# Stepwise changes to a minibinder against a DUF4412 domain-containing protein

The target was a DUF4412 domain-containing protein from unclassified Candidatus Omnitrophota.

Target sequence: MRKKMFNVLSVVFVSMLLPTIRAEAQEFSAQMISRTGKETVNAKIYVAQDKVRMEMPESVMIIRRDKNLSWMLMPADKMYMEHPVDMSSSPKVSKNFDGEIERVAMGTEAVDGQPAEKFQVTYPEKGKNVSVYQWLRGGEIPIKVEAVDGTWSMEYEDLKTGPQPADLFEVPAEYEKFAMPGLGEMMKSFGGM

Starting binder sequence: MPFYSKEEIKFLRKIKKQIKIYIKLLKTAFGPKFAKIAKKLEKLSKKLKKEIKKLEKEIKKRK

The predicted pose of the binder on its target:
């Protein structure tokens, strides 16, 4: 009896520490602010292993790389639509750009009141090379990205690193799947994309 | 072609509107990897637009 009680306490202590350590660099929540020209879009974002949740005033998008699908939730209607997608090459939130050609360190400056390492990064897009400024917190989390030509930017505010509750990436039980005859056939034609 | 109510078509319009907003968001996040998802959503948005137009014509014919 004593050894079992002692072993249970030890297991719980170790388990509580290990998930936090493994998740710190890749799991977080933040306010995402995206600017393109004169338009600004704000969303609350939650990032976990193979899962992303983006909250907007009228909808929630949940991306499930582990299931090769996405859900669009409509809270006012208590309904959601499922979109099957091939997610084998789909987004992870990471500092690296596909085909990255050059990364030049530009020093450290404050972003959202915290130090961030600034880089100029060049990568190929649509047959030409484009450059962005990227700010990394802790060398890992890209908390701000800005096109060098000034045409767009994205930044995180109120970044909170750490494990994200699994329930955030599920459709709540009170939601009904939007299912219509014919719509399912339309969605199947896009599912292999 | 299955019969759709005006309320169901209205819901599809709401979905399409929200997809357009997420396309903008995804195009400005973190380069090409998010752009691939945005492209898939663009194709879905265009197909939804075409299907909604077809459904609207079907409702008018029944009147």
């Amino acid at each position: 009896m004593r050894k079992k009680m002692f072993n249970v306490l030890s297991v719980v202590f170790v388990s509580m520490l290990l998930p936090t350590i493994r998740a710190e660099a890749q799991e977080f929540s933040a306010q995402m602010i995206s600017r393109t020209g004169k338009e600004t879009v704000n969303a609350k974002i939650y990032v976990a292993q193979d899962k992303v949740r983006m909250e907007m005033p009228e909808s929630v998008m949940i991306i499930r790389r582990d299931k090769n699908l996405s859900w669009m939730l409509m809270p006012a209607d208590k309904m959601y639509m499922e979109h099957p997608v091939d997610m084998s090459s789909s987004p992870k939130v990471s500092k690296n750009f596909d085909g990255e050609i050059e990364r030049v360190a530009m020093g450290t400056e404050a972003v959202d009141g915290q130090p961030a390492e600034k880089f100029q990064v060049t990568y190929p897009e649509k047959g030409k090379n484009v450059s962005v400024y990227q700010w990394l917190r802790g060398g890992e989390i890209p908390i701000k990205v800005e096109a060098v030509d000034g045409t767009w930017s994205m930044e995180y505010e109120d970044l909170k690193t750490g494990p994200q509750p699994a329930d955030l990436f599920e459709v709540p039980a009170e939601y009904e799947k939007f299912a219509m005859p014919g719509l399912g056939e339309m969605m199947k034609s896009f599912g292999g994309m | 072609m299955p019969f759709y109510s005006k309320e169901e078509i209205k819901f599809l319009r709401k979905i399409k509107k929200q997809i357009k907003i997420y396309i903008k968001l995804l195009k400005t996040a973190f380069g090409p990897k998010f752009a691939k998802i945005a492209k898939k959503l663009e194709k879905l948005s265009k197909k939804l637009k075409k299907e909604i137009k077809k459904l609207e014509k079907e409702i008018k014919k029944r009147k």

All structures and effects were predicted by computation, and none was measured experimentally.

## Step 1: tyrosine 4 to phenylalanine, isoleucine 15 to proline, isoleucine 21 to threonine, lysine 47 to leucine

In the binder's N-terminal loop, Tyr4 touched target Met180 and hydrogen-bonded to the nearby backbone. In helix 1, Ile15 met target Met72, Met74 and Met81, and Ile21 met Met56. In helix 2, Lys47 lay against target Met186 and Phe190.

Taken together, the changes appeared to strongly disfavor predicted binding, and the starting design remained the current lead. The variant could not be placed reliably. Proline may have disrupted helix 1, although it was not tested alone.

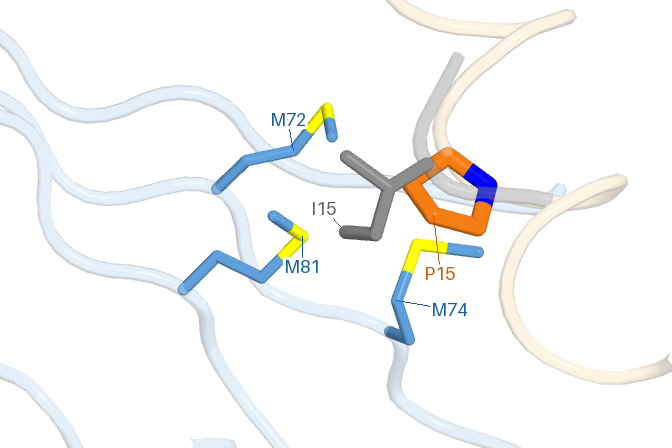
Isoleucine 15 to proline beside target Met72, Met74 and Met81, with the old side chain gray, the new one orange and target residues blue. These views use one predicted model apiece and draw its polar contacts as dashes; the discussion ignores those that don't recur across predictions.

## Step 2: tyrosine 22 to phenylalanine

Binder Tyr22, in helix 1, sat among target Met54, Met56, Met61 and Met72, hydrogen-bonding to Ser59 and the neighboring backbone.

Predicted affinity was compromised, and the change was dropped. Phenylalanine kept the methionine contacts but made no hydrogen bonds, suggesting that the hydroxyl contributed in this setting.

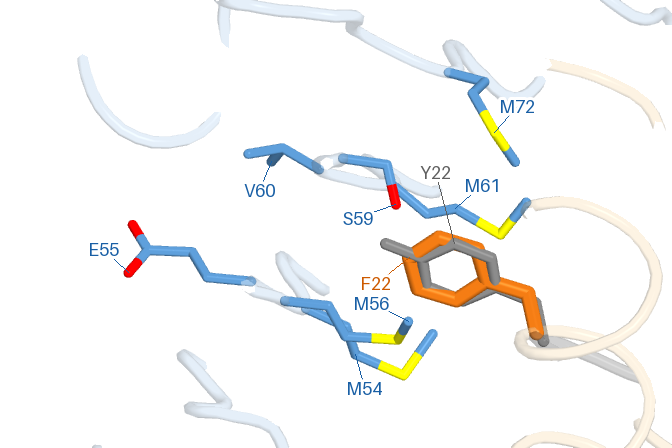
Tyrosine 22 to phenylalanine among target Met54, Met56, Ser59, Met61 and Met72.

## Step 3: phenylalanine 11 to leucine, glutamine 18 to asparagine, tyrosine 22 to methionine, glutamate 51 to aspartate

Binder Phe11, in helix 1, contacted target Met74, Asp77, Met79 and Phe178. Gln18 hydrogen-bonded to target Glu58 and Ser59, near Tyr22's site. Glu51, in helix 2, touched target Met186.

The variant was modelled to associate less readily than the current lead and was discarded. Its binding mode was uncertain. Losing aromatic rings and shortening the glutamine may have weakened the helix 1 face.

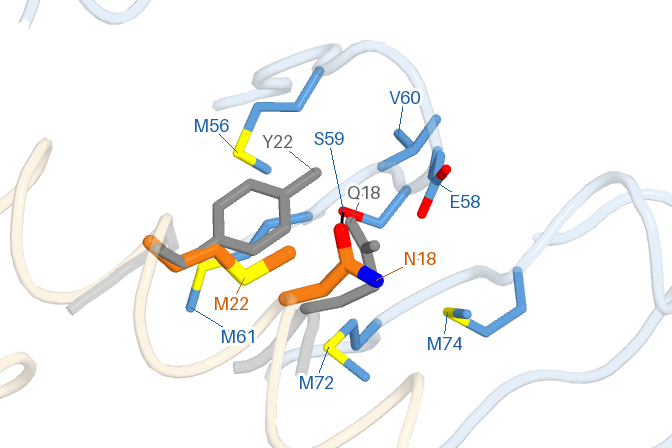
Tyrosine 22 to methionine and glutamine 18 to asparagine near target Glu58, Ser59, Met61 and Met72.

## Step 4: lysine 33 to leucine

Binder Lys33, early in helix 2, touched only target Pro91.

The computed effect on binding was strongly favorable, and this variant became the current lead. Leucine retained Pro91 and added target Arg65 and Met87. A nonpolar side chain probably suited the methionine and proline better, and avoided placing a positive charge near the arginine.

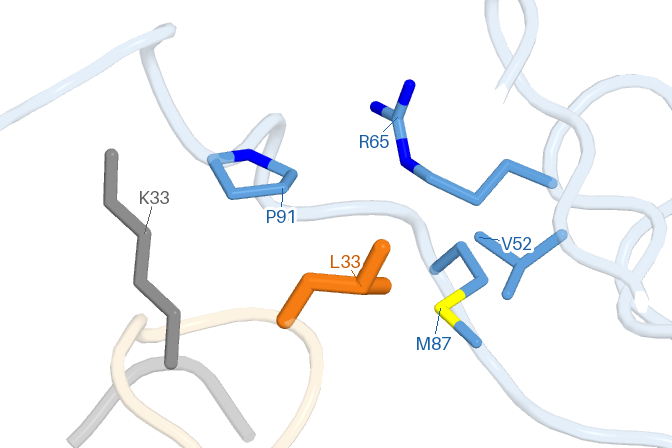
Lysine 33 to leucine near target Arg65, Met87 and Pro91, with the old binder laid onto the new pose.

## Step 5: tyrosine 22 to phenylalanine, phenylalanine 30 to glycine, leucine 44 to isoleucine, lysine 47 to glutamate

Binder Tyr22 held its hydrogen bonds, and Phe30, in the loop between the helices, contacted target Phe97, Pro142 and Val145. In helix 2, Leu44 met target His83, Met187 and Phe190, while Lys47 touched Met186 and Phe190 and hydrogen-bonded to Ser189.

Against the current lead, the predicted outcome was a wash, and nothing was retained. Phe22 lacked the hydrogen bonds, Gly30 only grazed target Phe97, Ile44 kept just His83, and Glu47 had no lasting partner. The contacts did not explain why these losses were tolerated.

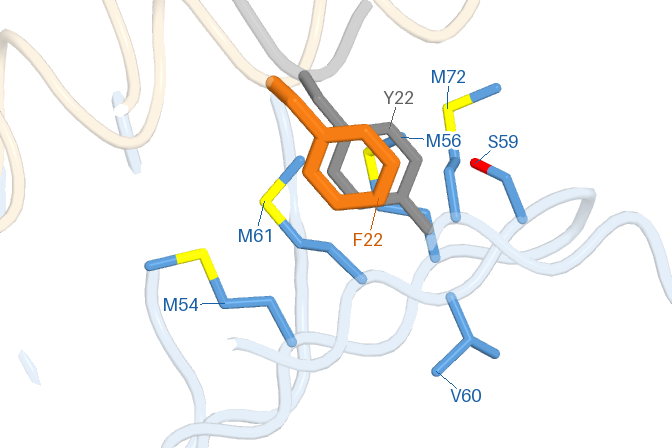
Tyrosine 22 to phenylalanine beside target Met54, Ser59, Val60 and Met61.

## Step 6: tyrosine 22 to leucine, lysine 24 to tyrosine, leucine 25 to isoleucine, glutamate 51 to alanine

Near Tyr22 in helix 1, binder Lys24 formed a salt bridge with target Glu39, and Leu25 contacted target Met32, Val41, Met56 and Met154. Glu51 touched target Met186.

The set was predicted to reduce affinity and was not kept. Leu22 made no hydrogen bonds, Tyr24 traded the salt bridge for target Thr36 and Val41, Ile25 lost Met32 and Met154, and Ala51 made only faint contact. Any of these could have contributed.

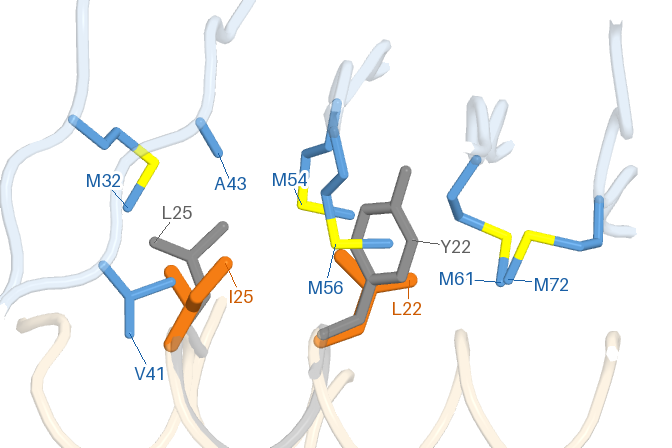
Tyrosine 22 to leucine and leucine 25 to isoleucine near target Met32, Val41, Met54, Met56 and Met61.

## Step 7: proline 32 to leucine

Binder Pro32, at the start of helix 2, lightly brushed target Pro91.

On its own, the change appeared to disfavor predicted binding and was dropped. Leucine reached target Pro91 and Asp98, but binder Leu33 lost Arg65 and Pro91. The added bulk may have displaced this useful neighbor.

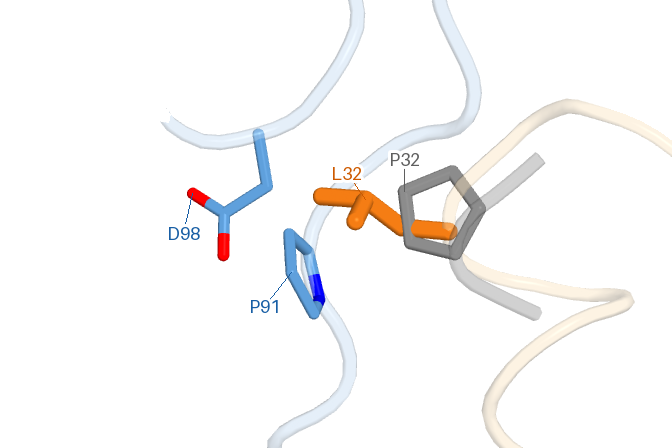
Proline 32 to leucine beside target Pro91 and Asp98.

## Step 8: glutamine 18 to methionine

Binder Gln18 hydrogen-bonded to target Glu58 and Ser59 and lay against Met72 and Met74.

Predicted affinity was essentially unaltered, so the current lead stood. Methionine touched target Glu58, Ser59 and Met74 without hydrogen bonding. A flexible chain of similar length apparently sufficed.

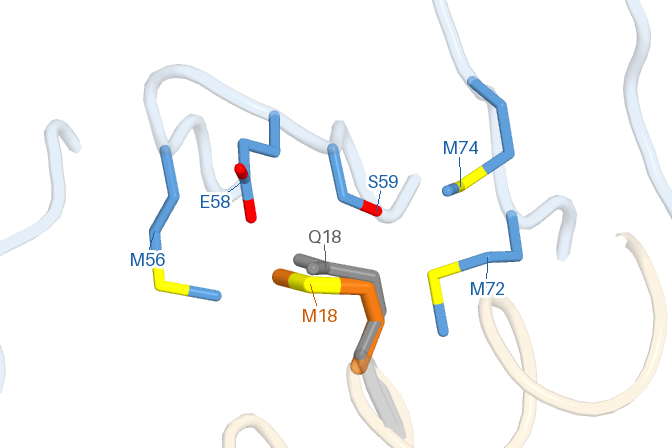
Glutamine 18 to methionine near target Glu58, Ser59, Met72 and Met74.

## Step 9: lysine 24 to glutamine, alanine 29 to valine, proline 32 to methionine, lysine 36 to isoleucine

Binder Lys24 paired with target Glu39, Ala29 skimmed target Met32 and Met154, and Pro32 brushed Pro91. Lys36, in helix 2, hydrogen-bonded to target Ser89.

The variant was expected to bind less readily than the current lead and was set aside. Gln24 hydrogen-bonded to target Thr36, Val29 met target Met32, and Ile36 touched Ser90. The new methionine reached target Pro91 and Asp98, as leucine had. Bulk there or the lost salt bridge may have mattered, but neither was isolated here.

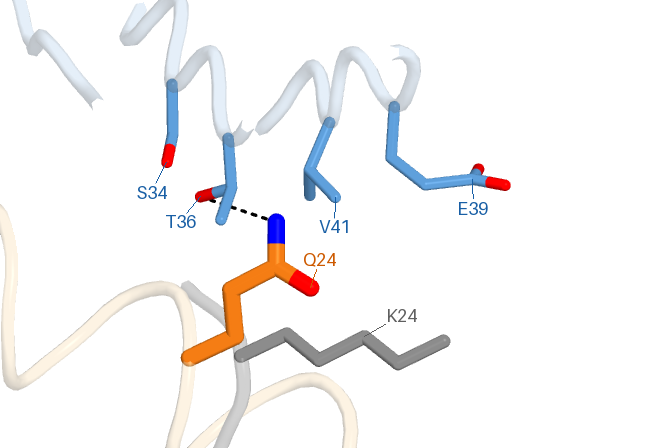
Lysine 24 to glutamine near target Thr36, Glu39 and Val41.

## Step 10: glutamine 18 to histidine

Binder Gln18 lay between the target's polar Glu58 and Ser59 and its nonpolar Met72 and Met74.

The computed effect was strongly unfavorable, and the change was rejected. Histidine touched the same residues and hydrogen-bonded to Ser59, so contacts hardly explained the drop. Since methionine had also lost the Glu58 bond without penalty, the rigid ring was the likelier problem.

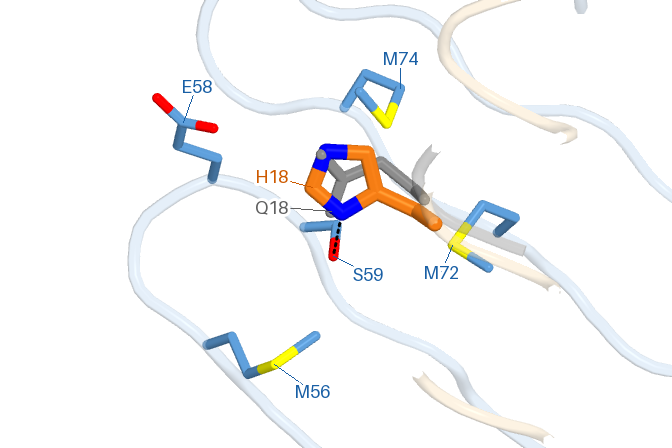
Glutamine 18 to histidine among target Glu58, Ser59, Met72 and Met74.

## Step 11: isoleucine 21 to tyrosine

Binder Ile21, in helix 1, touched target Met56.

The predicted outcome was neither a gain nor a loss, and the current lead was unchanged. Tyrosine kept Met56 and added target Val41. The site seemed to have room for a ring without rewarding it.

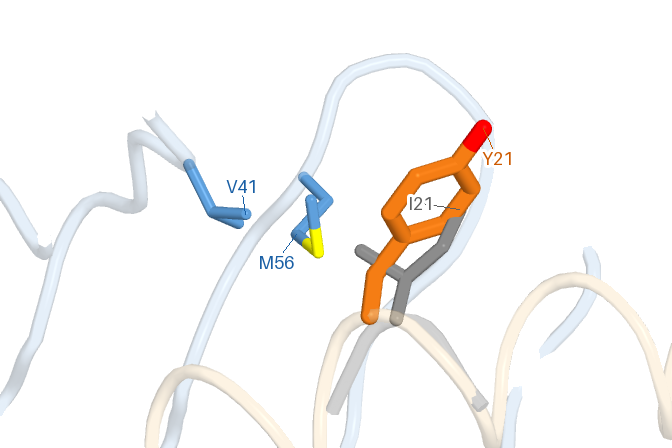
Isoleucine 21 to tyrosine beside target Val41 and Met56.

## Step 12: phenylalanine 11 to alanine, leucine 12 to tyrosine, phenylalanine 34 to aspartate, leucine 44 to lysine

Binder Phe11 covered target Met74, Asp77, Met79 and Phe178, while Leu12 touched Phe178 and Met180. In helix 2, Phe34 met target Val52, and Leu44 met His83, Met187 and Phe190.

The set was predicted to reduce affinity sharply and was discarded. The binder shifted, with Ala11 scarcely reaching target Phe178 and Tyr12 keeping leucine's partners. Asp34 met target Pro91, and Lys44 kept only His83. Removing aromatic rings and putting charges on a nonpolar face probably combined to cause the loss.

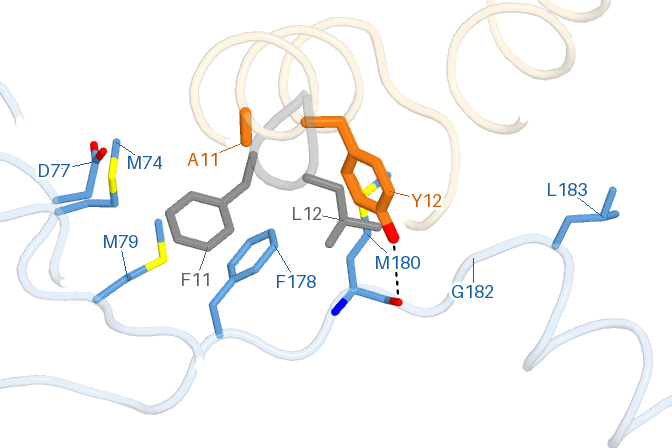
Leucine 12 to tyrosine and phenylalanine 11 to alanine near target Met74, Met79, Phe178 and Met180.

## Step 13: isoleucine 21 to lysine, glycine 31 to serine, isoleucine 37 to valine, leucine 44 to valine

Binder Ile21 touched target Met56, and Gly31, in the connecting loop, had no persistent partner. In helix 2, Ile37 met target Ile63 and Met87, and Leu44 met His83, Met187 and Phe190.

Together, the changes appeared to favor predicted binding, giving a new current lead. Lys21 kept target Met56, Ser31 grazed Phe97, Val37 kept Ile63, and Val44 touched His83 and Met180. The binder shifted, bringing its Ile15 to target Phe178 and its Ile19 to Met72. The smaller valines may have allowed this reseating, but no single change could be credited.

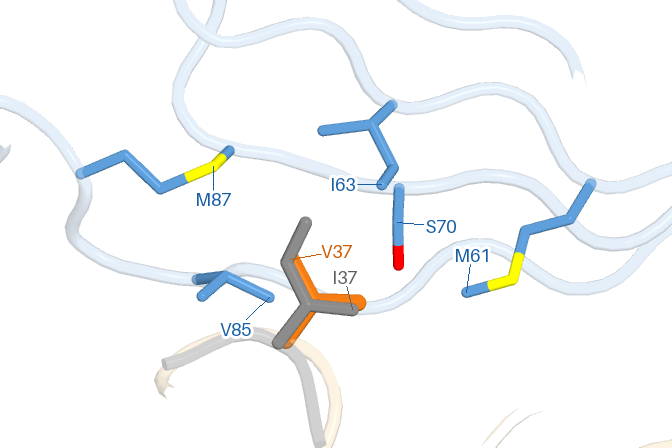
Isoleucine 37 to valine near target Ile63, Val85 and Met87.

## Step 14: phenylalanine 30 to glycine

Binder Phe30 now sat among target Phe97, Val121, Tyr123, Val132 and Val145.

Predicted affinity was compromised, and phenylalanine was retained. Glycine only skimmed target Phe97, Val145 and Trp152. Vacating this hydrophobic site probably carried a cost, although the combination in step 5 had shown none.

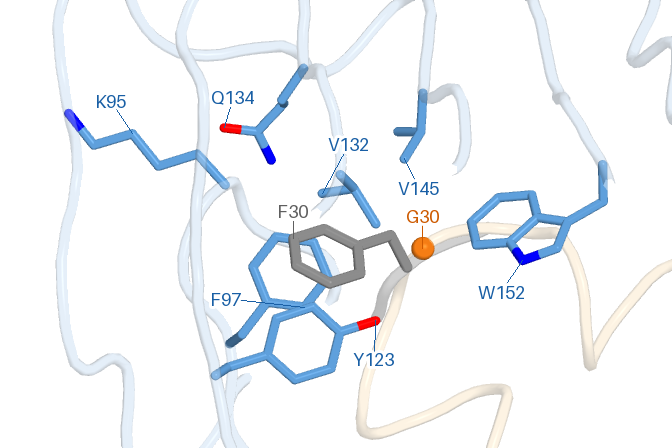
Phenylalanine 30 to glycine near target Phe97, Tyr123, Val132 and Val145.

## Step 15: phenylalanine 3 to asparagine, lysine 14 to arginine, tyrosine 22 to phenylalanine, phenylalanine 30 to glycine

Binder Phe3, in the N-terminal loop, had no regular partner. Lys14, in helix 1, touched target Met74 and formed a salt bridge with Asp77. Tyr22 and Phe30 occupied their hydrophobic sites.

The variant was modelled to associate about as readily as the current lead and was not adopted. Asn3 stayed unengaged and Arg14 preserved the salt bridge, while Phe22 lost the hydrogen bonds and Gly30 nearly all contact. These last changes, each unfavorable alone, were again tolerated together, for reasons the contacts did not reveal.

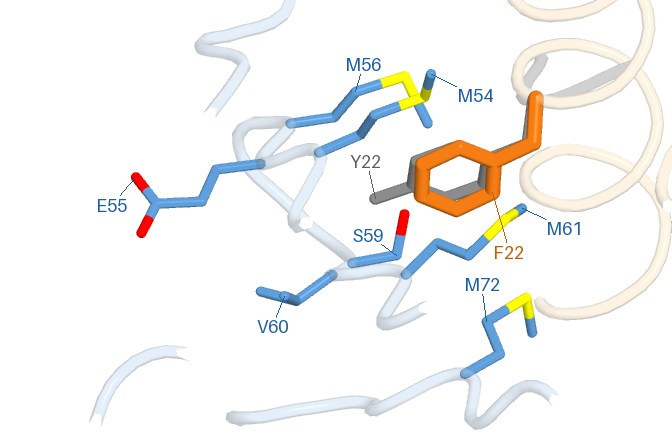
Tyrosine 22 to phenylalanine near target Met56, Ser59, Val60 and Met72.

## Step 16: glutamate 8 to alanine, lysine 14 to phenylalanine, proline 32 to alanine, leucine 55 to isoleucine

Binder Glu8, in helix 1, touched target Met187 and Phe190, Lys14 paired with Asp77, and Pro32 contacted Pro91 and Phe97. Leu55, in helix 2, had no consistent contact.

The computed effect was null, and none of the changes was kept. Ala8 brushed target Met186, Phe14 met Glu58 and Met74, Ala32 kept Pro91, and Ile55 reached Met187. New packing may have offset the lost salt bridge.

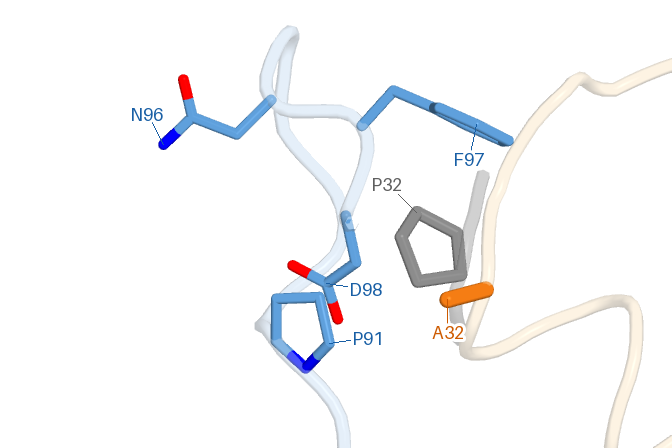
Proline 32 to alanine near target Pro91 and Phe97.

## Step 17: serine 5 to asparagine

Binder Ser5, in the N-terminal loop, made no sustained contact with the target.

The change was predicted to preserve affinity and was not carried forward. Asparagine was equally unengaged, consistent with a position outside the interface.

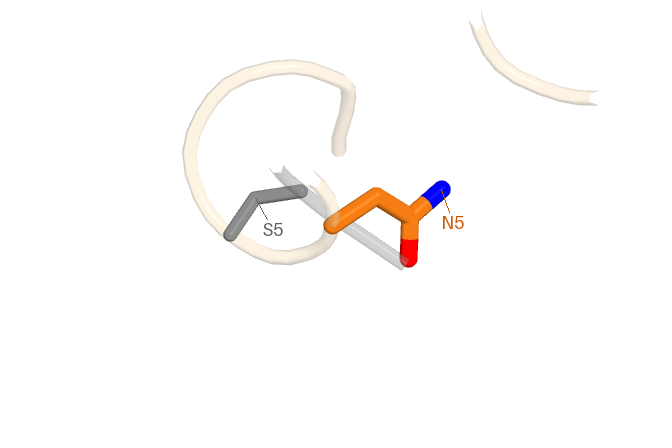
Serine 5 to asparagine, with no target residue close enough to be drawn.

## Final design and target preferences

The best design came from step 13 and carried Lys21, Ser31, Leu33, Val37 and Val44. It had a confidently modelled interface and was predicted to bind far better than the start.

Final binder sequence: MPFYSKEEIKFLRKIKKQIKKYIKLLKTAFSPLFAKVAKKLEKVSKKLKKEIKKLEKEIKKRK

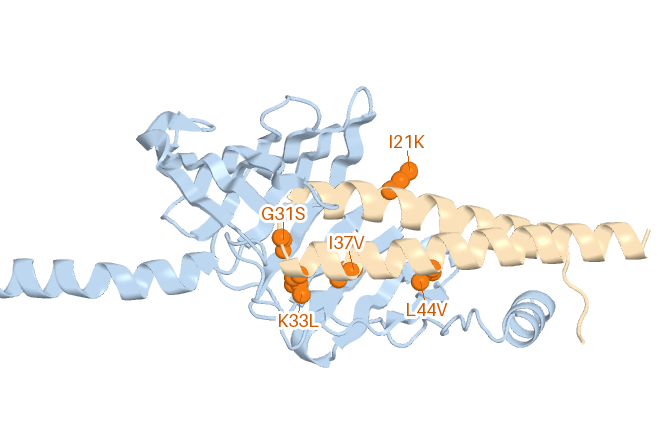
The final complex, with the target pale blue, the binder pale orange and side chains differing from the start as orange spheres.

The predictions favored a largely nonpolar face against the target's methionine-rich strands. In binder helix 1, Phe11, Ile15, Tyr22 and Leu25 supplied this face, with tyrosine's hydroxyl reaching target Ser59. Position 18 accepted flexible glutamine or methionine, and position 21 was permissive. Lys14 and Lys24 paired with target Asp77 and Glu39, although neither was tested alone.

In the binder's connecting loop, Phe30 filled a hydrophobic site, but its advantage, like that of Tyr22, depended on the surrounding sequence. In helix 2, leucine at position 33 gave the clearest predicted gain, alongside aromatic Phe34 and compact valines at 37 and 44.

The predictions argued against histidine at binder position 18 and bulky side chains at 32. On weaker evidence from combined changes, they also disfavored proline within helix 1, a smaller residue at 11, and charges at 34 and 44.